# Recognition of a DsrH/TusB family protein by an antibody Fv

The target is a DsrH/TusB family sulfur metabolism protein from Methylicorpusculum, or possibly one domain of it.

Target sequence: MLHLVFESSPEPIVLERIDKGDDVVFIGMSVQRLISQAFKEKIRGLSKEIKWYALQDALLIHGIQPSEFPDNIEVIGYLDLIRLTTVNEVIHSWS

Starting Fv: VH: QVQLVQSGAEVRKPGASVKVSCKASGDTSTDYLISWVRQAPGQGLEWMGSIDPVYGGAAYAQKFQGRVTITADESTSTAYMELSSLRSEDTAIYYCARQVIMEHPFPSWGKGTLVTVSS VL: DIQMTQSPSTLSASIGDRVTITCRASEGIKKKVAWYQQKPGKAPKLLIYKASTLESGAPSRFSGSGSGTDFTLTISSLQPDDFATYYCQQTLTEFLTFGGGTKLEIK

The two are predicted to dock like this:
């Protein structure tokens, strides 16, 4: 399953519904959560089979540097994002 | 194992356009982007842009925005790079390469196409 | 754009030497660096990705290290086949940039 996370307010609920093998992409304002210590601690307790991504353009808009968030969160571009949407049969958007 | 077969050398005058092809054979996996990288004589490597050969989306380096067009024909496993308004500074070897999606390195390269721009 | 500054631009070394080439990113890129070898008249060949992962088929005398902004490529014992130009590349974003290259010459 692919989780597209646009807003920061639904993030606690998103983290409770992620399962092994899911892909999670932080796209919009939600990238601001990546620098939170609470978020960093929460994802450390989750399965290592979850794949975490942040969209480059969202990081740039919000002034977030890759050094400010955990190394297991990969930076991706639009072409990468399109491919994630095509290889996942189920996509859930969180606004 | 993949082979990237590029079209032959081209000679053009300033102001013309050139279109270089890159055909993938052997391994036709769709898990790669096709990227174009040029190298002027005695110079380093310069990324020009990339295309998704399945979905057709392209990204371009700022320097080449407005002069370069990258396209793909999935039915022939061929990508194309067209560079317009050629100048003498565009004389270079133009490589195509497969780019790994998400990780972005180039594990496979074509042999290059020499484009010479001379008056 | 993320600039990659590579040094030295030219390096002379003897067979058997330990060789180190460096690359500095203009901003933190974690471990998102690739290294390429290019011989005259040939296309570049991928050696290292993710800063330290050796590409399949690359000789084990090649190693990479670094994180953040500072990265190195090391050849533990230089062989005749290793005289070439080496490029680093940032792989953090899809807007890719290369270092200026290091030409490794026989002393």
């Amino acid at each position: 399953m692919l989780h597209l996370v646009f807003e920061s307010s639904p993030e606690p609920i998103v983290l409770e519904r992620i399962d092994k093998g899911d892909d999670v992409v932080f796209i919009g304002m939600s990238v601001q959560r990546l620098i939170s210590q609470a978020f960093k601690e929460k994802i450390r307790g989750l399965s290592k089979e979850i794949k975490w991504y942040a969209l480059q353009d969202a990081l740039l808009i919000h002034g977030i540097q890759p050094s400010e968030f955990p190394d297991n969160i990969e930076v991706i571009g639009y072409l990468d994002l399109i491919r994630l949407t095509t290889v996942n049969e189920v996509i859930h958007s969180w606004s | 194992q993949v082979q990237l077969v590029q079209s032959g050398a081209e000679v053009r005058k300033p102001g013309a356009s050139v279109k270089v092809s890159c055909k993938a054979s052997g391994d036709t996996s769709t898990d790669y982007l096709i990227s174009w990288v040029r190298q002027a004589p005695g110079q380093g490597l310069e990324w020009m842009g990339s295309i998704d050969p399945v979905y057709g989306g392209a990204a371009y380096a700022q320097k080449f925005q407005g002069r370069v067009t990258i396209t793909a024909d999935e039915s022939t496993s061929t990508a194309y790079m067209e560079l317009s308004s050629l100048r003498s500074e565009d004389t270079a070897i133009y490589y195509c390469a497969r780019q790994v999606i998400m990780e972005h390195p180039f594990p496979s390269w074509g042999k290059g196409t020499l484009v010479t721009v001379s008056s | 754009d993320i600039q990659m500054t590579q040094s030295p631009s030219t390096l002379s070394a003897s067979i058997g030497d330990r060789v180190t080439i460096t690359c500095r990113a203009s901003e933190g890129i974690k471990k998102k660096v690739a290294w390429y070898q290019q011989k005259p008249g040939k296309a570049p060949k991928l050696l290292i990705y993710k800063a330290s992962t050796l590409e399949s088929g690359a000789p084990s005398r090649f190693s990479g290290s670094g994180s953040g902004t500072d990265f190195t490529l090391t050849i533990s014992s230089l062989q005749p086949d290793d005289f070439a130009t080496y490029y680093c590349q940032q792989t953090l974003t899809e807007f890719l940039t290369f270092g200026g290259g290091t030409k490794l010459e026989i002393k």

The site runs from the Pro66 region through a loop and a strand to the helical residues Leu79, Asp80, Ile82, Arg83 and Thr86. The heavy chain starts against this helical stretch, while the light chain reaches toward Gln56, Pro66, Asp71 and Glu74. Binder residues carry the prefix H: or L: and are numbered sequentially along each chain; unprefixed residues belong to the target.

All structures and binding outcomes here are computed, and none has been measured. Each round is compared with the template, the best design up to that point.

Round 1. H:T30P with L:L92V is predicted to leave the Fv binding the target about as tightly, and the template is unchanged. Proline at H:30 loses the backbone hydrogen bond to Arg83, while the smaller L:Val92 still rests against Pro66 and Val75. That bond may be dispensable, or new contacts such as L:Glu27 with Gln65 may compensate.

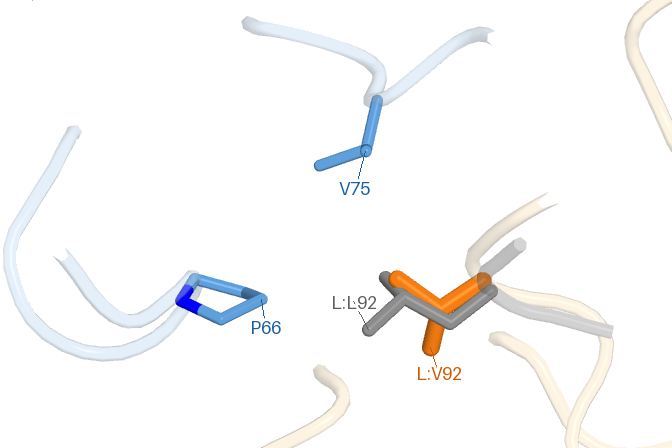
L:L92V beside Pro66 and Val75, with the old side chain gray, the new one orange and target residues blue. Dashes in these pictures mark polar contacts in a single prediction; the description keeps to bonds found in a majority of the models.

Round 2. The H:Y55I, L:L92N variant is expected to bind far less avidly than the template and is set aside. No reliable bound structure emerges. In the template, H:Tyr55 covers Ile82, Arg83 and Thr86, and L:Leu92 covers Pro66 and Val75. Losing the ring or placing a polar amide on a nonpolar patch could each be costly.

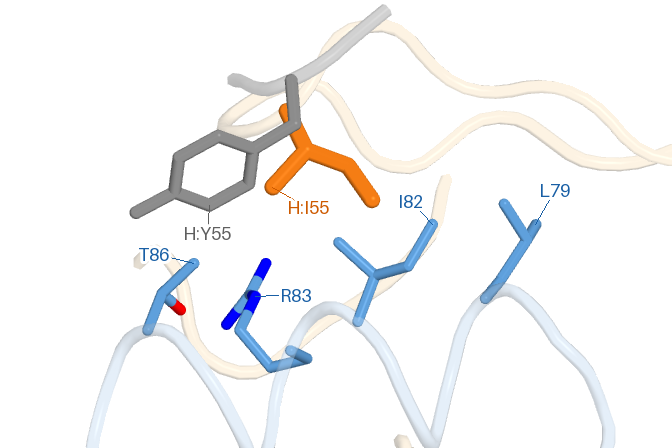
H:Y55I with Leu79, Ile82, Arg83 and Thr86.

Round 3. Taken together, H:Y55M and H:H104Y appear to disfavor binding in the model, and neither is kept. Methionine retains Ile82 and Thr86 but leaves Arg83. H:Tyr104 preserves the histidine's hydrogen bond to Asp80 and adds one to the Gly77 backbone, a reminder that extra contacts need not improve a design.

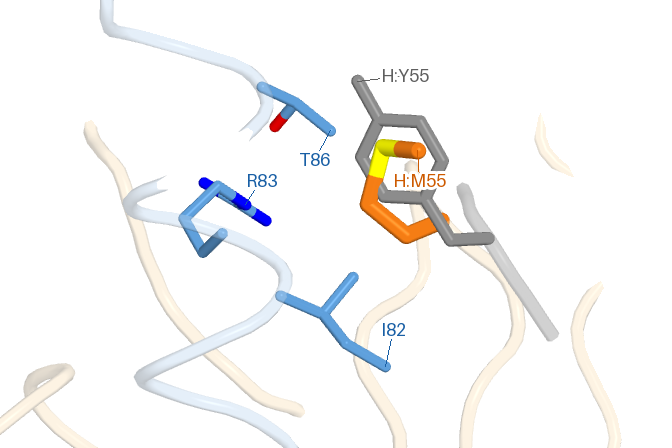
H:Y55M with Ile82, Arg83 and Thr86.

Round 4. Owing to H:H104R and L:F95W, the complex is predicted to strengthen, and this variant becomes the template. Arginine turns the hydrogen bond with Asp80 into a salt bridge and also bonds to the Val75 backbone. L:Trp95 lies against Gln56, Asp57 and Leu60, where phenylalanine made no lasting contact. Both charge pairing and broader coverage plausibly contribute.

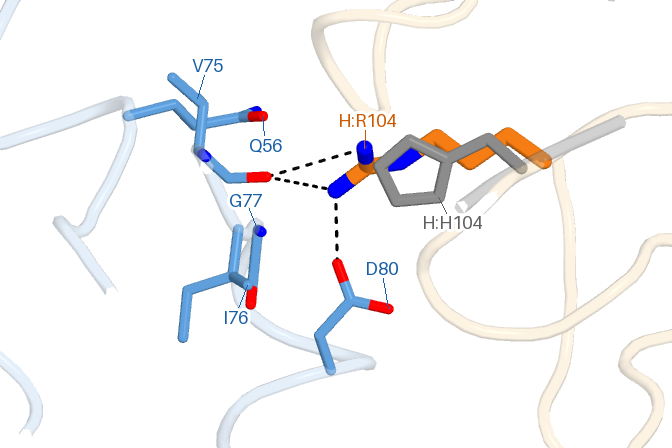
H:H104R with Gln56, Val75, Gly77 and Asp80.

Round 5. As modelled, H:D52E with L:E94D leaves the Fv binding less tightly, so the template stands. Both substitutions conserve charge but alter reach. The longer H:Glu52 trades the Arg83 salt bridge for contact with Ile82. The shorter L:Asp94 loses the hydrogen bonds to the Tyr78 and Leu79 backbone yet remains near the like charge of Asp80. Side-chain length seems to matter at one or both positions.

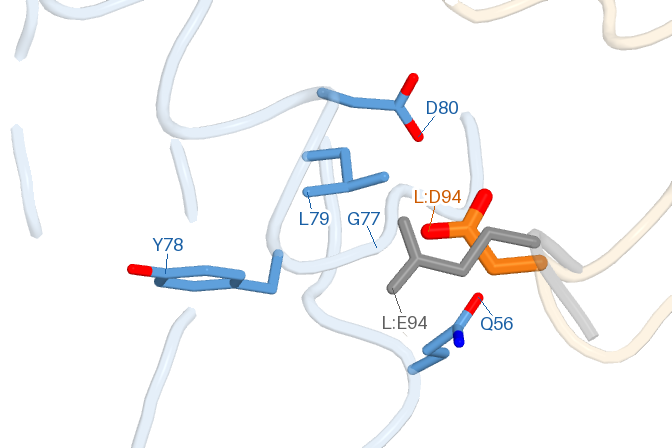
L:E94D with Gln56, Gly77, Tyr78, Leu79 and Asp80.

Round 6. The variant carrying H:V54Y, H:R104L and L:G28I is predicted to bind far less avidly and is discarded. It cannot be placed on the target with confidence. Leucine can supply neither the salt bridge to Asp80 nor the side-chain hydrogen bonding of H:Arg104. Added bulk at H:54 and L:28, which only graze Arg83 and Pro66 respectively, may also interfere.

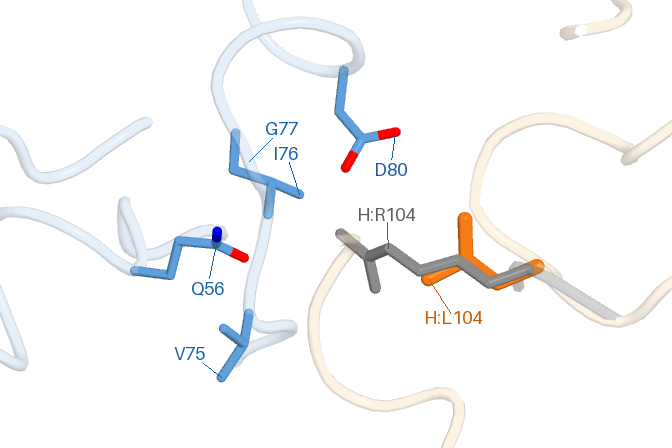
H:R104L laid onto the template's pose, with Val75, Gly77 and Asp80.

Round 7. In combination, H:S50F and H:Y55E appear to disfavor predicted binding strongly, and the template remains. H:Phe50 gains contact with Leu79 as H:Leu33 and H:Ala59 lose it, suggesting that the ring displaces its neighbors. H:Glu55 sits against Ile82 and Thr86 without pairing with Arg83. The backbone hydrogen bond from H:Met102 to Asp80 also disappears.

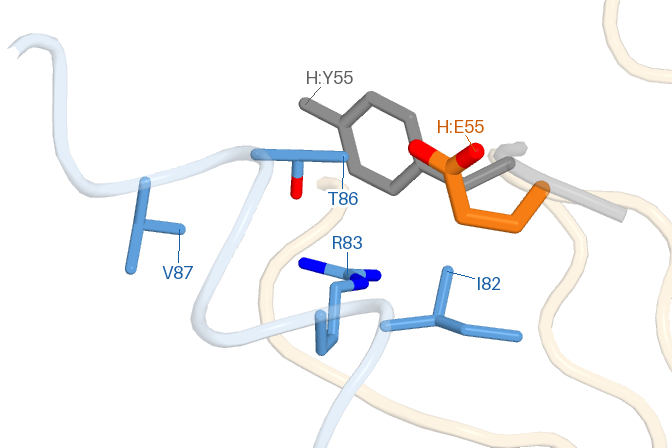
H:Y55E with Ile82, Arg83, Thr86 and Val87.

Round 8. With H:Y32R and H:I101G, the modelled complex weakens greatly, and both are dropped. Glycine removes the isoleucine side chain that lay against Arg83, and H:Arg32, like the tyrosine, hardly reaches that residue. Backbone hydrogen bonds from H:Thr30 to Arg83 and from H:Met102 to Asp80 are lost too. A more flexible loop or an added positive charge near Arg83 could be responsible.

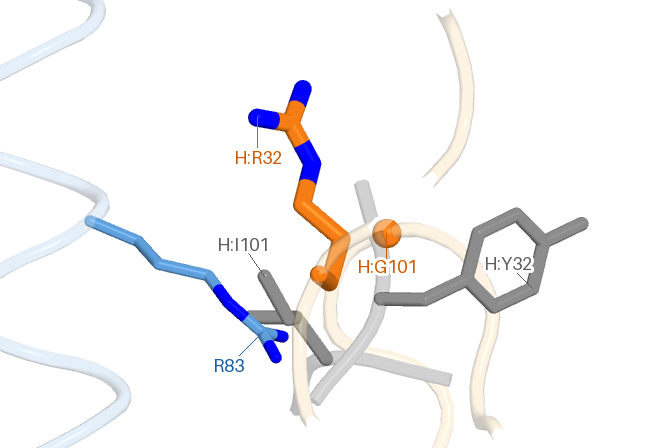
H:I101G and H:Y32R near Arg83, with the old binder laid onto the new pose.

Round 9. H:G57Y, L:K30L and L:L92Y are predicted to leave the Fv binding far less tightly, and none is retained. L:Leu30 keeps Pro66 but gives up the lysine's contact with Asp71 and its hydrogen bond to the Ile73 backbone. H:Tyr57 reaches Ile82, and L:Tyr92 still covers Pro66 and Val75. Removing a cation from an acidic loop is one plausible cause, and crowding by the new rings is another.

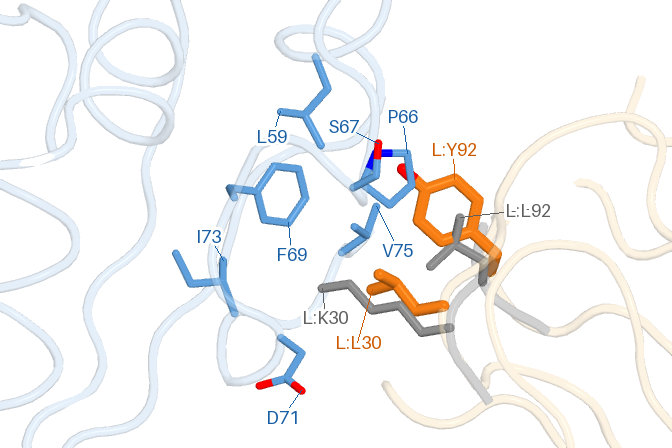
L:K30L and L:L92Y with Pro66, Phe69, Asp71, Ile73 and Val75.

Round 10. The H:T30L, L:T93I variant is expected to bind about as well as the template, which stays in place. H:Leu30 keeps the hydrogen bond to Arg83, since it is made through the backbone. L:Ile93 gains contact with Gln56 while L:Trp95 loses Gln56 and Leu60, so the changes may cancel.

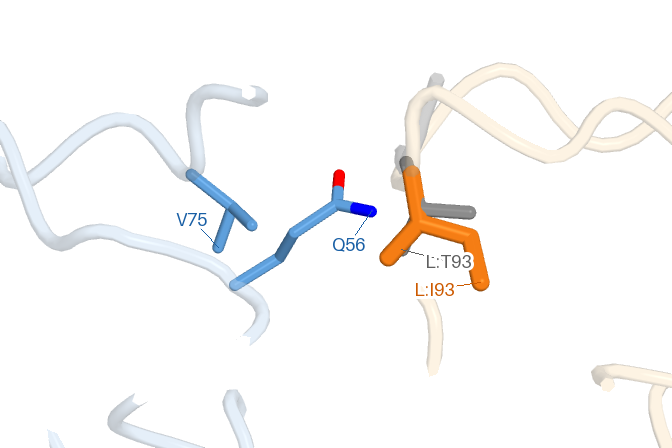
L:T93I with Gln56 and Val75.

Round 11. Taken as a pair, L:K30R and L:T93H appear to favor binding in the model and give a new template. L:Arg30 forms a salt bridge with Asp71 and bonds to the backbone of Pro66 and Pro70 as well as Ile73. Its broad guanidinium group is well suited to a loop presenting several acceptors. L:His93 settles against Gln56 and Leu60, where threonine made little contact, although L:Trp95 relinquishes Gln56.

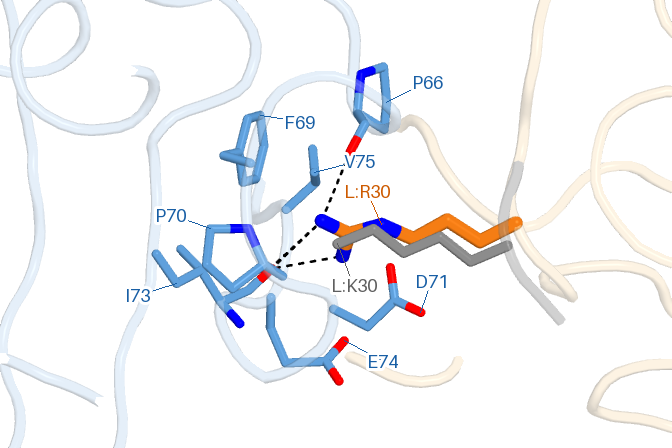
L:K30R with Pro66, Pro70, Asp71 and Ile73.

Round 12. Owing to H:D31E and L:E94L, the complex is expected to weaken greatly, and the template is kept. No trustworthy bound arrangement is found. H:Asp31 only brushes Arg83, whereas L:Glu94 bonds to the Tyr78 and Leu79 backbone, which a leucine side chain cannot do. Together with round 5, this suggests that those bonds outweigh any repulsion from Asp80.

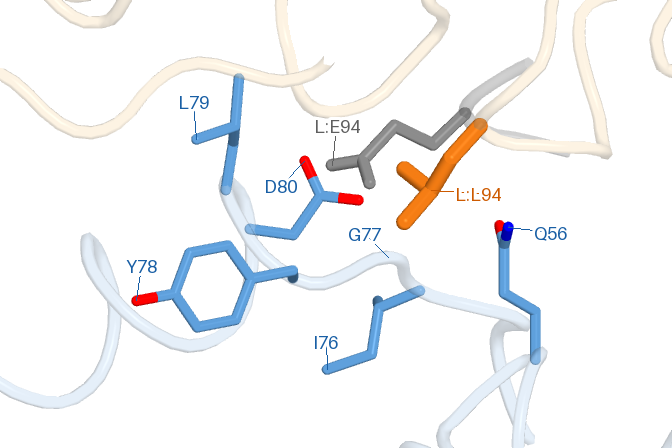
L:E94L laid onto the template's pose, with Gly77, Tyr78, Leu79 and Asp80.

Round 13. As modelled, H:Y55N, H:A58R and H:M102F leave the Fv binding more tightly, and all three enter the template. The tyrosine by now touches only Thr86; asparagine hydrogen-bonds to it and also meets Ile82, while H:Val54 gains contact with Arg83. H:Phe102 reproduces the methionine's contacts with Tyr53, Asp80 and Leu84, and H:Arg58 stays at the margin. The new hydrogen bond is an attractive explanation, though it is not tested alone.

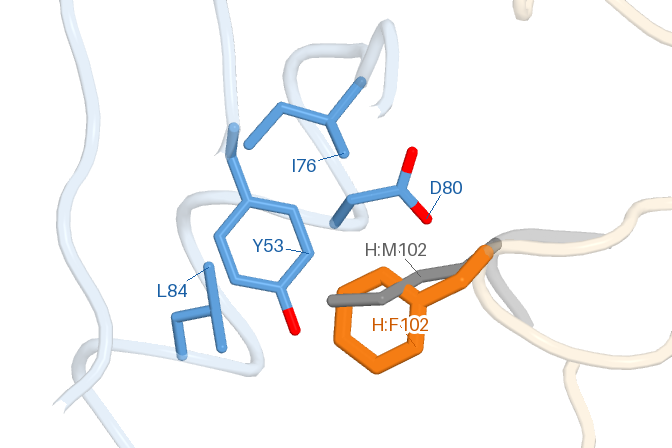
H:M102F with Tyr53, Ile76, Asp80 and Leu84.

Round 14. The H:N55I, L:G28E variant is predicted to bind less avidly and is not adopted. Isoleucine still touches Ile82 and Thr86 but cannot hydrogen-bond to the threonine hydroxyl. L:Glu28 gains contact with Pro66 and Ser67. Elsewhere, H:Val54 leaves Arg83 and H:Arg104 loses its bond to Val75. The result is consistent with a useful polar contact at H:55.

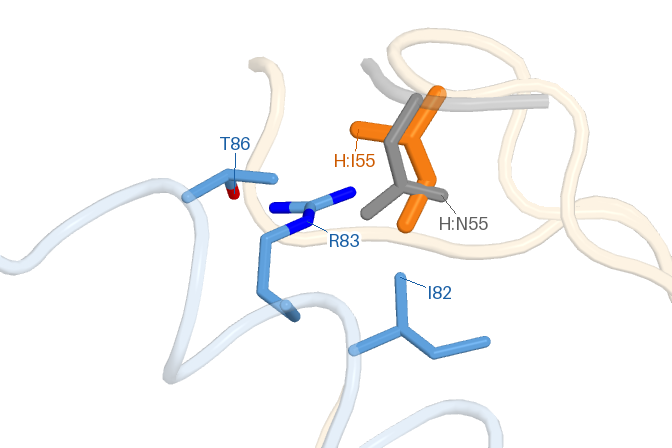
H:N55I with Ile82, Arg83 and Thr86.

Round 15. Together, H:G57A and H:F102M appear to be neutral for predicted binding, so the template holds. H:Ala57 touches Ile82, and methionine makes the same contacts as phenylalanine, suggesting that either hydrophobic side chain serves at H:102. L:Arg30 loses its salt bridge to Asp71 without an evident net penalty.

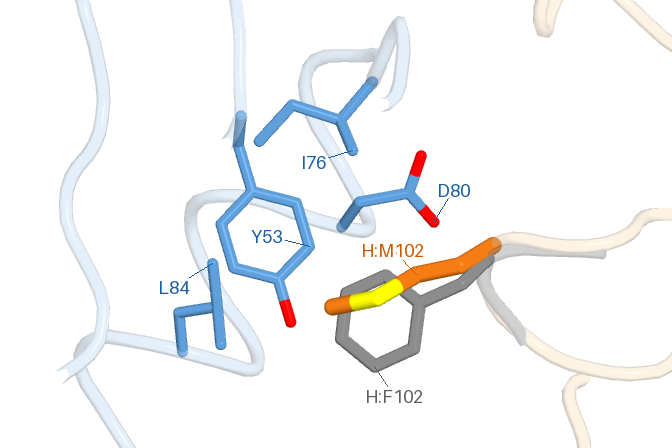
H:F102M with Tyr53, Ile76, Asp80 and Leu84.

Round 16. With H:G57S, L:G28E and L:H93M, the modelled complex stays about as strong as before, and the template is unchanged. H:Ser57 touches Ile82, L:Glu28 again meets Pro66 and Ser67, and L:Met93 covers Gln56 and Leu60 as histidine does. Tolerance of L:G28E here points to H:N55I as the likelier liability in round 14.

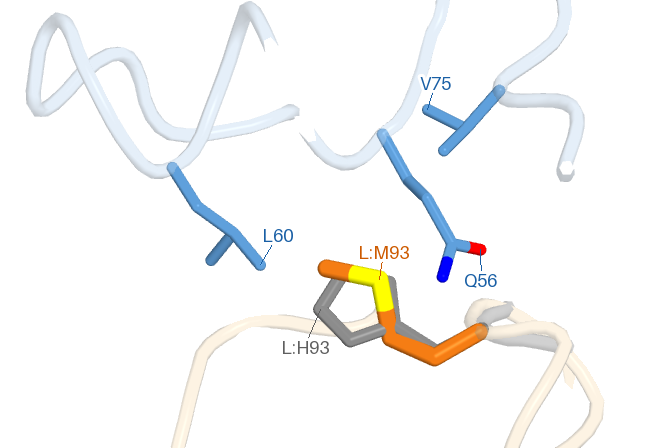
L:H93M with Gln56, Leu60 and Val75.

Round 17. H:N55Y, L:R30K and L:H93V are expected to leave the Fv binding far less tightly, and they are not carried forward. H:Tyr55 touches Arg83 but lacks the hydrogen bond to Thr86. L:Lys30 keeps the Asp71 salt bridge and the Pro70 backbone bond, but exchanges the bonds to Pro66 and Ile73 for one to Phe69. L:Val93 no longer reaches Leu60. These losses may add up, and their shares cannot be separated.

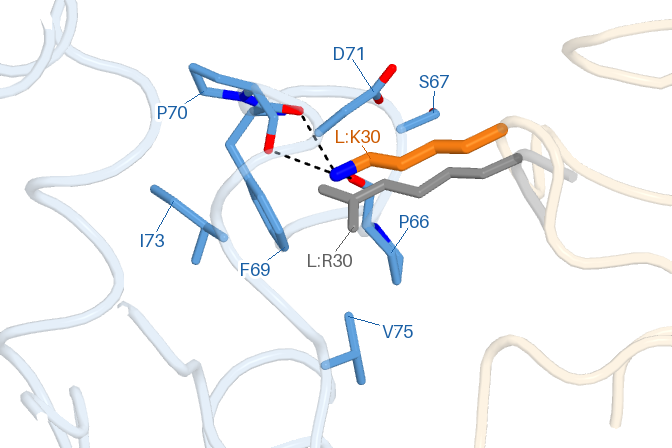
L:R30K with Pro66, Phe69, Pro70, Asp71 and Ile73.

The best design is the template from round 13, which carries H:Y55N, H:A58R, H:M102F, H:H104R, L:K30R, L:T93H and L:F95W. Its interface is modelled with confidence, and it is predicted to bind far better than the starting Fv.

Final Fv: VH: QVQLVQSGAEVRKPGASVKVSCKASGDTSTDYLISWVRQAPGQGLEWMGSIDPVNGGRAYAQKFQGRVTITADESTSTAYMELSSLRSEDTAIYYCARQVIFERPFPSWGKGTLVTVSS VL: DIQMTQSPSTLSASIGDRVTITCRASEGIRKKVAWYQQKPGKAPKLLIYKASTLESGAPSRFSGSGSGTDFTLTISSLQPDDFATYYCQQTLHEWLTFGGGTKLEIK

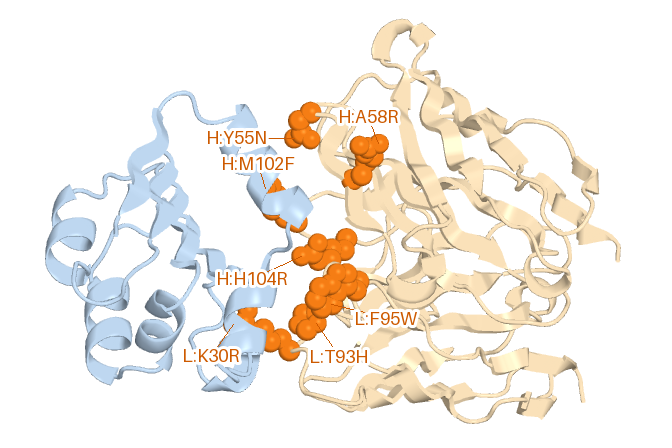
The final complex, with the target pale blue, the binder pale orange and side chains that differ from the start as orange spheres.

The predictions favor charged side chains with the reach to meet specific partners, although every preference is inferred from substitutions made in groups. Arginine at H:104 pairs with Asp80, and arginine at L:30 engages Asp71 and the surrounding backbone. Aspartate at H:52 pairs with Arg83, L:Lys32 with Glu74, and glutamate at L:94 reaches the backbone of Tyr78 and Leu79. A small hydrogen-bonding residue, asparagine, suits H:55 beside Thr86.

Around these, the models favor close packing: H:Leu33 and H:Ala59 on Leu79, H:Val54 and H:Ile101 on Arg83, phenylalanine or methionine at H:102 on Tyr53 and Leu84, and leucine or valine at L:92 on Pro66 and Val75. Leu60 is covered by tryptophan at L:95 and by histidine or methionine at L:93. H:30 tolerates variety, and H:57 accepts small residues. The changes to avoid, as far as the predictions show, are leucine in place of the charged residues at H:104, L:30 or L:94, altered acid length at H:52 or L:94, glycine at H:101, and bulky rings at H:50, H:54 or H:57.